# Recognizing the RNAP delta factor with an antibody Fv

A glutamine at the end of a short helix gives this site on the bacterial RNAP delta factor its character, drawing hydrogen bonds from both chains of the starting antibody Fv. Around it lie aromatic side chains and charged loops. Every structure and effect on binding described here is computed, not measured.

Target sequence: MKYLLFINFNSGLMHNRGYKTLRDVIESIKQLIDDEGLNVKKEKLLNICELKKHLNSQDDYFGQLSNGTWFHIQPQDVFKVIK

Starting design: VH: EVQLVESGGGLVQPGGSLRLSCAASGFTISDAIIHWVRQSPGKGLEWVARIGPYSGRTRYADSVKGRFTISADTSKNTAYLQMNSLRAEDTAIYYCSRRPIPGGTYMDYWGQGTLVTVSS VL: DIQMTQSPILLSASVGDRVTITCRASQDAGYFVAWYQQRTNGSPRLLIYSTDDLESGVPSRFSGSRSGTDFTLTISSLQPEDIADYYCQQNFLLPITFGAGTKVEIK

Backbone model:
Amino acid sequence: MKYLLFINFNSGLMHNRGYKTLRDVIESIKQLIDDEGLNVKKEKLLNICELKKHLNSQDDYFGQLSNGTWFHIQPQDVFKVIK
Amino acid sequence: EVQLVESGGGLVQPGGSLRLSCAASGFTISDAIIHWVRQSPGKGLEWVARIGPYSGRTRYADSVKGRFTISADTSKNTAYLQMNSLRAEDTAIYYCSRRPIPGGTYMDYWGQGTLVTVSS
Amino acid sequence: DIQMTQSPILLSASVGDRVTITCRASQDAGYFVAWYQQRTNGSPRLLIYSTDDLESGVPSRFSGSRSGTDFTLTISSLQPEDIADYYCQQNFLLPITFGAGTKVEIK
């Protein structure tokens, strides 16, 4: 696994999952947007190229969906810190 | 309730050292990204350094690499900026600011600033 | 590095005017642009984050927008308390960079 995706749902439930590719991470977030009935155009998602550039520079990415759900993408070497 | 309070600024000669403190309240400092940003009349706002959450990974502006060290003490809920080999161009008001987690890529709270003057 | 070219440097307008401040990023900055207000002797105060999201407690006369690499802060009806310096900031790529600032005055 090269990426960890943390999701904190607006209900307070937390979920994390490892992925091999950024494409799979993005598709998982898009599925969440669809399942929650959110407007994709309003969610300000980065494309794969932009997200890779951001992660390489900033180490991680935090996003928030319009319903208050937030997500956190960490490359595997960053998430080794346990909280 | 979130507050950041800088201290430790003052007058120092070129080549000298100072340590700035950023005391945080209303949140746990290890759960956020803390930045130091400085402001001078000639250069405006200039990012200096950041310390990340959890493992405390650090990043620096090229102008301060090797001279400045950002750190944090979670037991005191305080971040620090150790400034060595100070130069006249380091003269500025130094702010600490917070990037929240969870949250965007913005600085939602800033301290009041502390003045550092580097002059012979 | 991403340079943020802010214009104008000085803006003089009357109370009630619609004013706009522009920042151009030298390369793609995504949505990662924020706008700050700084009053005399004050610290920067977040107004707009993520291009167009209004920070809590900020009046609705402030808004943000994006066209490609051009980012705009708009004050729909300028008020006397809006006299301040305004800065854009990108945090898409390190180093974080700020615009040079816009001083807003009332005529």

Residues are numbered sequentially along each chain. The glutamine, target Q58, is held by heavy-chain R50 and light-chain N91 and L94. The heavy chain also meets target D59, F62 and W70, while the light chain covers the helix from target E50 to S57 and the loop carrying K44 and L46. Each round mutates the working design, the best so far, and is compared with it.

## Round 1: light-chain Y31R + N91I

Y31R + N91I scores below the working design. Light-chain Y31 in CDR-L1 originally rests on target K44, and N91 in CDR-L3 hydrogen-bonds to Q58. The variant has no reliable pose. Arginine may repel the lysine and isoleucine lacks a polar side chain, but their effects cannot be separated.

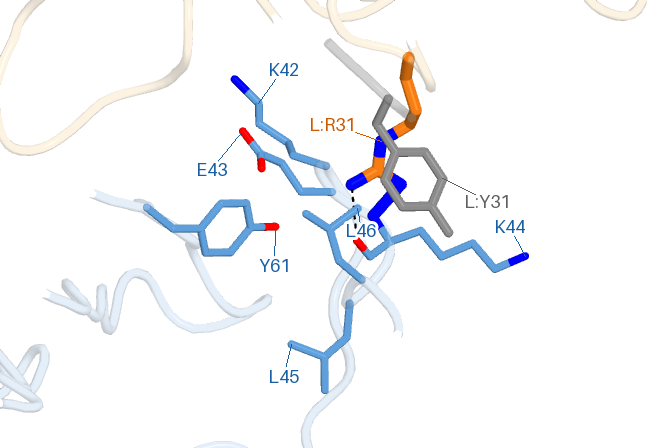
Light-chain Y31R near target K44, L46 and Y61, with the old side chain gray, the new one orange and target residues blue. Throughout, dashed lines are the polar contacts of just the one model drawn; the text goes by what most predictions agree on, which may be fewer bonds.

## Round 2: heavy-chain R57K

R57K scores about level with the working design and is not kept. Lysine at this CDR-H2 position lies against target D59 and forms a salt bridge, just as arginine does, so either cation seems to serve.

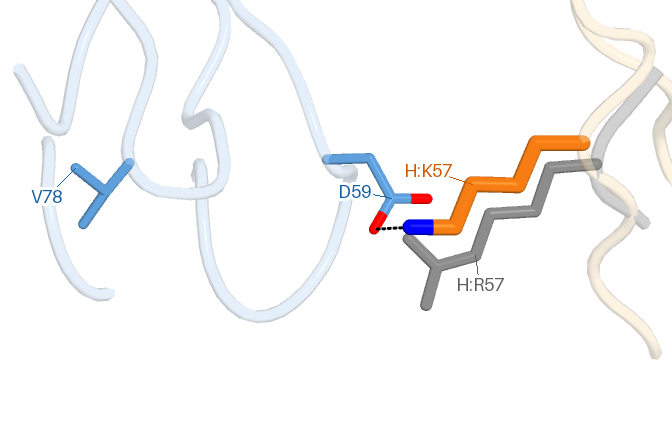
Heavy-chain R57K with target D59 and V78.

## Round 3: light-chain Y31W + F92S

This pair scores far below the working design, and its placement is uncertain. Light-chain F92 in CDR-L3 normally covers target E50 and H54, a surface too broad for serine. Tryptophan may also crowd target K44, where Y31 sits.

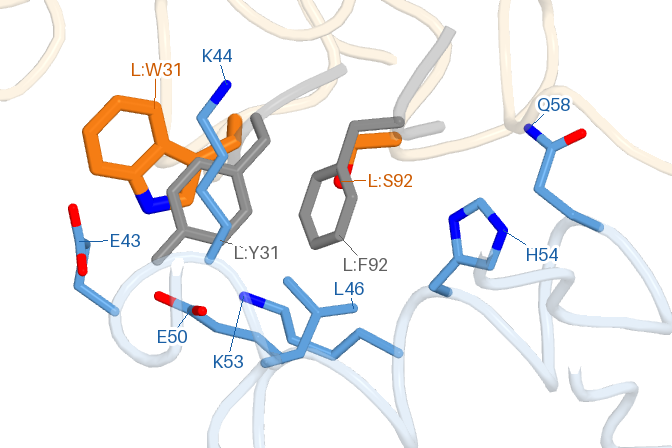
Light-chain F92S and Y31W with target K44, L46, E50 and H54.

## Round 4: light-chain F32L + L93R

With F32L + L93R, the design falls far below the working one and has no dependable pose. Light-chain F32 in CDR-L1 nestles among target L46, H54 and Y61, while L93 in CDR-L3 lies on K53 and S57. Losing the ring or bringing a positive charge beside target K53 could each be costly.

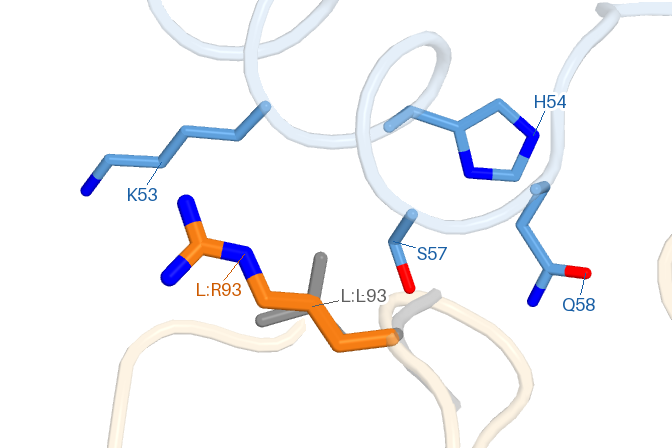
Light-chain L93R, laid onto the earlier pose, with target K53, H54, S57 and Q58.

## Round 5: heavy-chain I101T

I101T scores below the working design. The CDR-H3 isoleucine presses against target F62. No trustworthy pose emerges for the smaller, more polar threonine, which probably covers that ring less well.

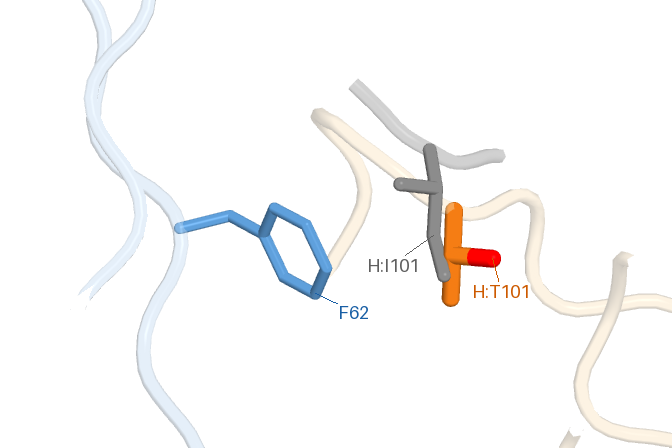
Heavy-chain I101T beside target F62.

## Round 6: heavy-chain R59T + P102I

The variant carrying R59T + P102I scores below the working design, with its binding mode unresolved. Threonine cannot reproduce the salt bridge from heavy-chain R59 in CDR-H2 to target D59, and may not reach the S57 backbone. Replacing P102, which lies on target W70, may also loosen CDR-H3.

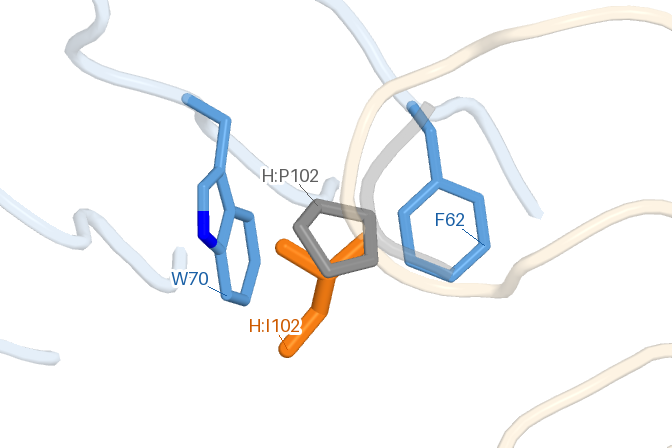
Heavy-chain P102I, laid onto the earlier pose, with target F62 and W70.

## Round 7: light-chain Y31P

On its own, Y31P scores below the working design. Proline removes the ring resting on target K44 and constrains the CDR-L1 backbone. Either could matter, and the pose is too uncertain to say which.

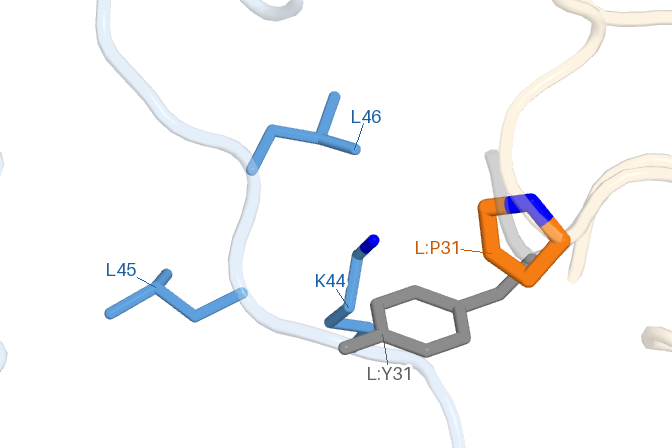
Light-chain Y31P with target K44, L45 and L46.

## Round 8: heavy-chain R50S + light-chain L94V

Together these score below the working design and yield no convincing pose. Heavy-chain R50 in CDR-H2 hydrogen-bonds to target Q58 and pairs with D59. Light-chain L94 in CDR-L3 leans on Q58 and bonds to S57 through its backbone. Shortening both plausibly leaves the glutamine poorly enclosed.

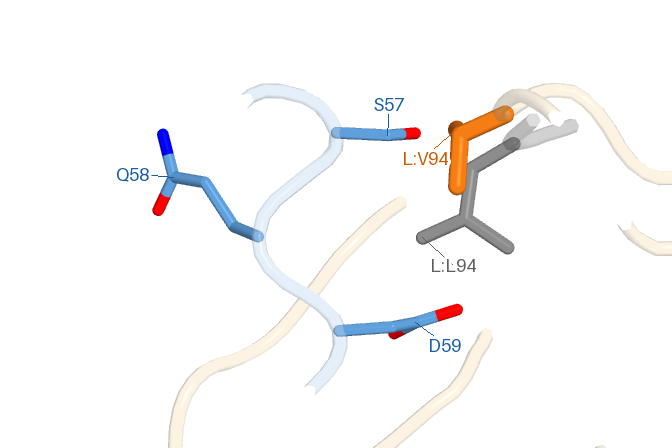
Light-chain L94V with target S57, Q58 and D59.

## Round 9: heavy-chain R57K + T58I

R57K + T58I scores above the working design and replaces it. Heavy-chain K57 still touches target D59 but without the salt bridge, and R50 stops packing against Q58. Neither threonine nor isoleucine at CDR-H2 position 58 contacts the target steadily. Since R57K alone is neutral, T58I appears to make the difference, though the contacts do not show how.

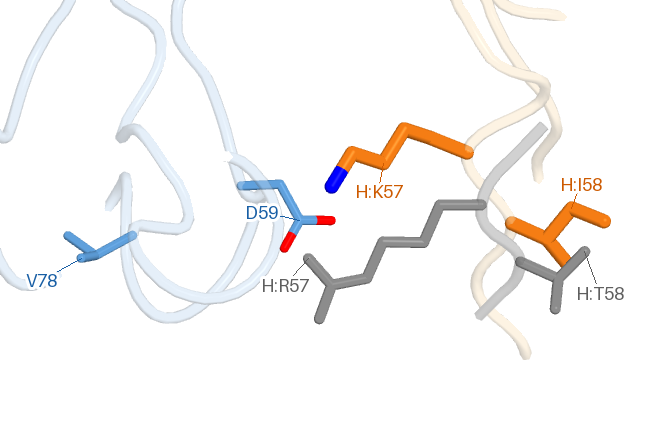
Heavy-chain R57K and T58I with target D59 and V78.

## Round 10: heavy-chain T105Y

T105Y scores far above the working design and is carried forward. The CDR-H3 threonine only grazes target H54. Tyrosine packs against H54, Y61 and F62, and hydrogen-bonds to H54 and the F62 backbone. A long aromatic side chain with a polar tip seems to match this ring-lined surface, outweighing a lost hydrogen bond from light-chain Y31 to the target K44 backbone.

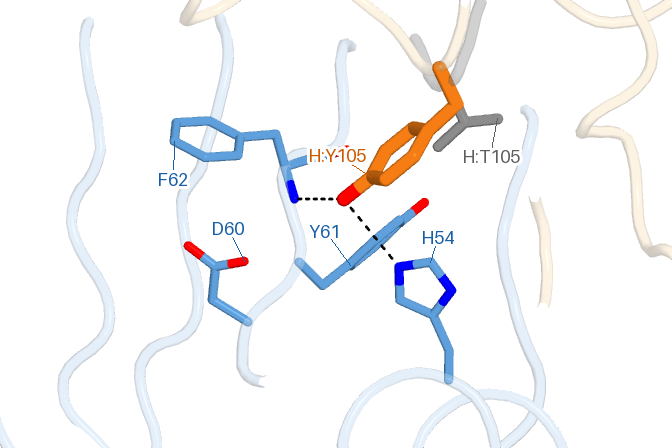
Heavy-chain T105Y among target H54, D60, Y61 and F62.

## Round 11: light-chain N91D

N91D scores below the working design. Aspartate preserves the asparagine's hydrogen bonds to target Q58. Elsewhere, heavy-chain R59 gains a bond to the target S57 backbone and light-chain D28 stops packing on E50. These small shifts offer no clear explanation.

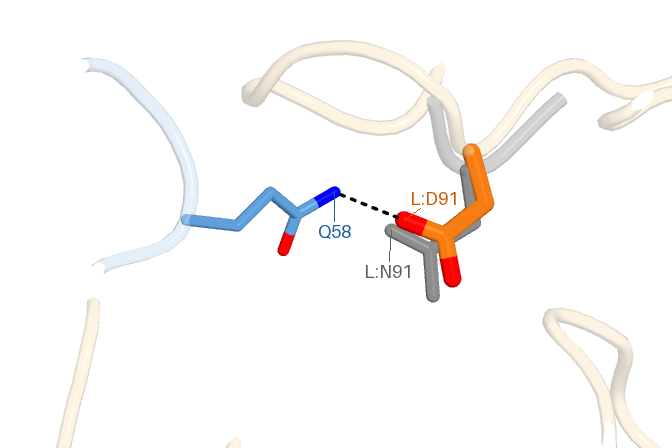
Light-chain N91D beside target Q58.

## Round 12: heavy-chain G103E + light-chain F92T

This combination lands far below the working design, and the pose shifts. Light-chain T92 retains backbone hydrogen bonds to target H54 and Q58 but loses the ring's packing on E50 and H54. In CDR-H3, glutamate meets target W70 where glycine only brushed F62, and heavy-chain I101 leaves F62. New contacts, including a salt bridge from heavy-chain R99 to target D60, apparently cannot offset the lost packing.

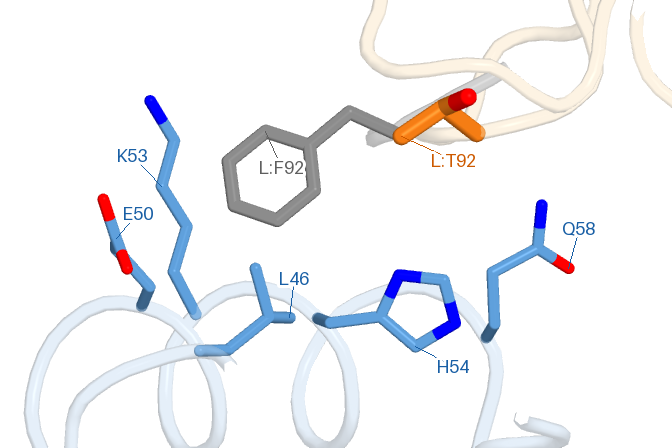
Light-chain F92T with target L46, E50, K53, H54 and Q58.

## Round 13: heavy-chain R99H + light-chain Y31I

The two mutations score below the working design. Light-chain Y31 by now touches target K44 and L46 and hydrogen-bonds to Y61, whereas isoleucine keeps only K44. Histidine in CDR-H3 gives up the arginine's faint contact with target Q58 and F62. Target H54 also loses its bond to heavy-chain Y105 and its packing with light-chain F32, suggesting that the disturbance spreads.

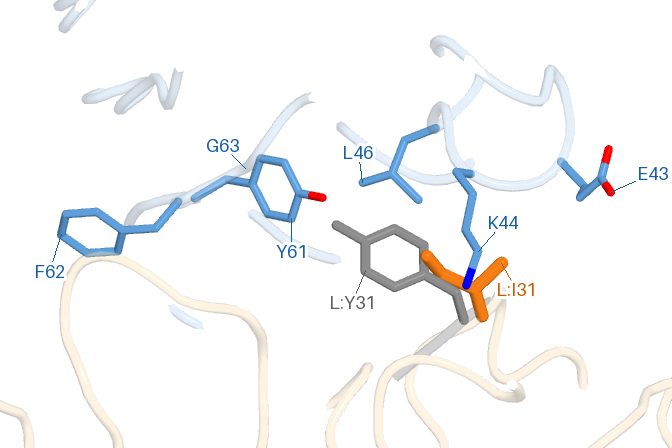
Light-chain Y31I with target K44, L46 and Y61.

## Round 14: heavy-chain K57R + Y105I

K57R + Y105I scores far below the working design, without a credible pose. Heavy-chain K57 only skims target D59, and arginine performed comparably there earlier. Suspicion therefore falls on isoleucine, which lacks the ring and hydroxyl that Y105 offers target H54, Y61 and F62.

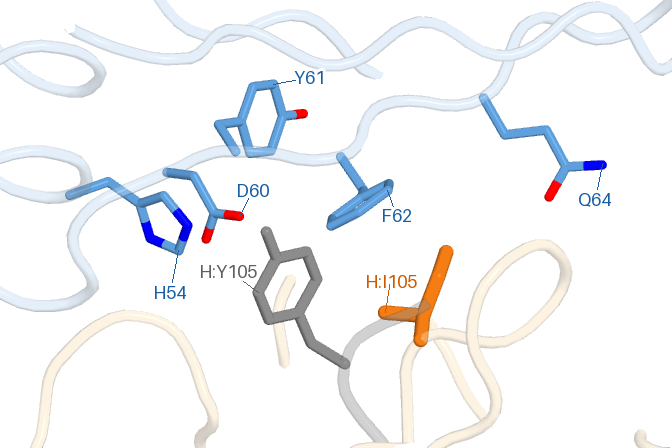
Heavy-chain Y105I, laid onto the earlier pose, with target H54, Y61 and F62.

## Round 15: light-chain G30A + N91D

G30A + N91D scores above the working design, and both are adopted. In CDR-L1, alanine lightly touches target L46 and E50, where glycine had no steady contact, and light-chain F92 gains packing on L46. Light-chain D91 keeps the bonds to target Q58, and heavy-chain R59 again bonds to the S57 backbone. Because N91D alone scores lower, G30A tips the balance, perhaps by steadying the loop.

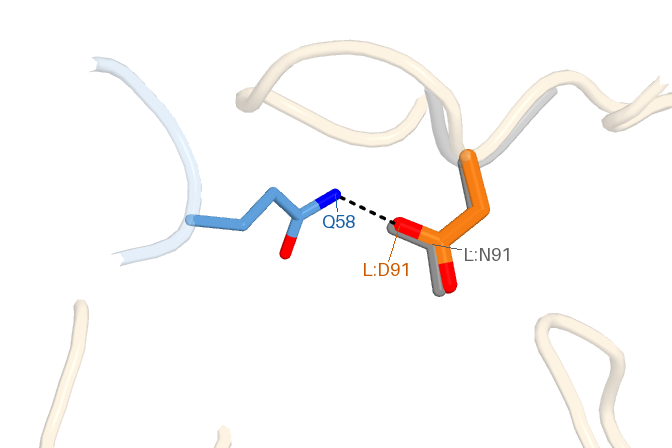
Light-chain N91D beside target Q58.

## Round 16: heavy-chain I58T + Y105T

Restoring both threonines scores below the working design. Heavy-chain position 58 stays clear of the target either way, while T105 loses the tyrosine's packing and hydrogen bonds around target H54, Y61 and F62. That loss is the likelier cause, although I58T may contribute.

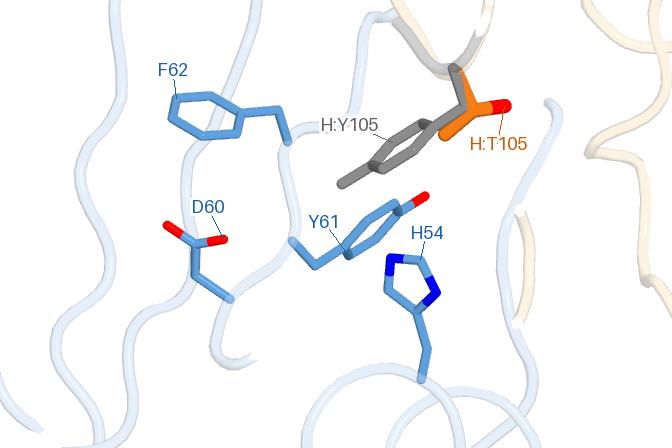
Heavy-chain Y105T among target H54, D60, Y61 and F62.

## Round 17: heavy-chain P102R + Y105V

P102R + Y105V scores below the working design. Arginine keeps the proline's contact with target W70 but not F62, and valine merely grazes F62 in place of the tyrosine's network. Heavy-chain R50 regains packing on target Q58, while light-chain F92 loses its backbone bond there. Thinner coverage of the target's rings probably explains the decline.

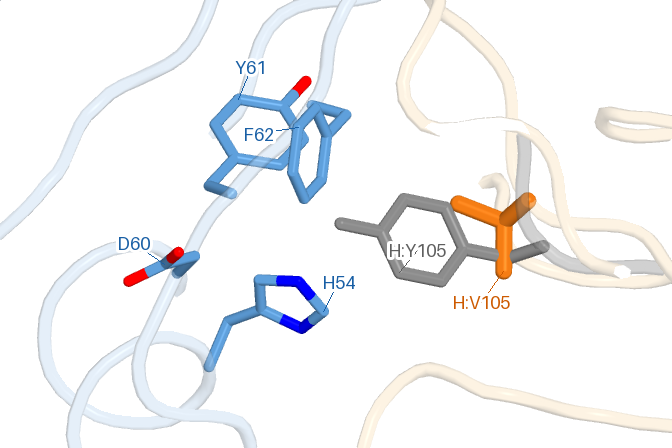
Heavy-chain Y105V among target H54, D60, Y61 and F62.

## The resulting design

The best design comes from round 15 and carries heavy-chain R57K + T58I + T105Y and light-chain G30A + N91D. It scores far above the start, with a confidently predicted interface.

Final design: VH: EVQLVESGGGLVQPGGSLRLSCAASGFTISDAIIHWVRQSPGKGLEWVARIGPYSGKIRYADSVKGRFTISADTSKNTAYLQMNSLRAEDTAIYYCSRRPIPGGYYMDYWGQGTLVTVSS VL: DIQMTQSPILLSASVGDRVTITCRASQDAAYFVAWYQQRTNGSPRLLIYSTDDLESGVPSRFSGSRSGTDFTLTISSLQPEDIADYYCQQDFLLPITFGAGTKVEIK

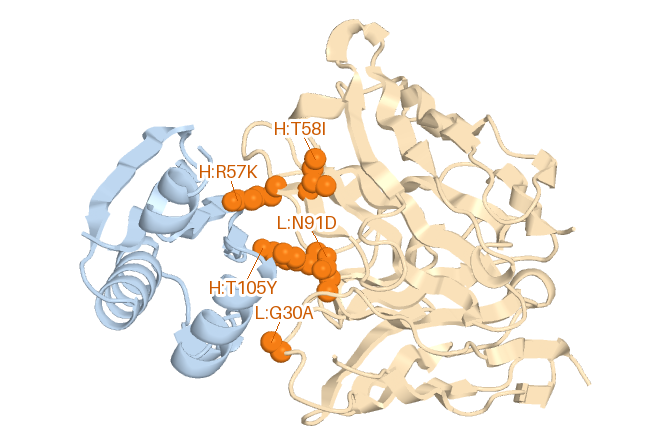
The whole final complex, with the target pale blue, the binder pale orange and side chains that differ from the start as orange spheres.

## What this target wants

The predictions favor generous coverage of target H54, Y61 and F62, most clearly by tyrosine at heavy-chain 105. Light-chain Y31, F32 and F92 extend that aromatic cover toward target K44, L46 and E50. Heavy-chain I101 and P102 supply nonpolar contact with target F62 and W70, as light-chain L93 does along the helix.

Polar partners complete the modelled interface. Target Q58 takes hydrogen bonds from heavy-chain R50 and light-chain 91, where aspartate is favored only alongside A30. Target D59 pairs with heavy-chain R59, and K44 with light-chain D52 and D53. Heavy-chain 57 accepts lysine or arginine, with lysine plus I58 preferred.

The predictions argue against replacing the aromatic residues with smaller side chains, making heavy-chain 101 polar, or shortening the residues around target Q58 and D59. Much of that evidence comes from paired mutations, so it is firmest for heavy-chain 101 and 105 and light-chain 31.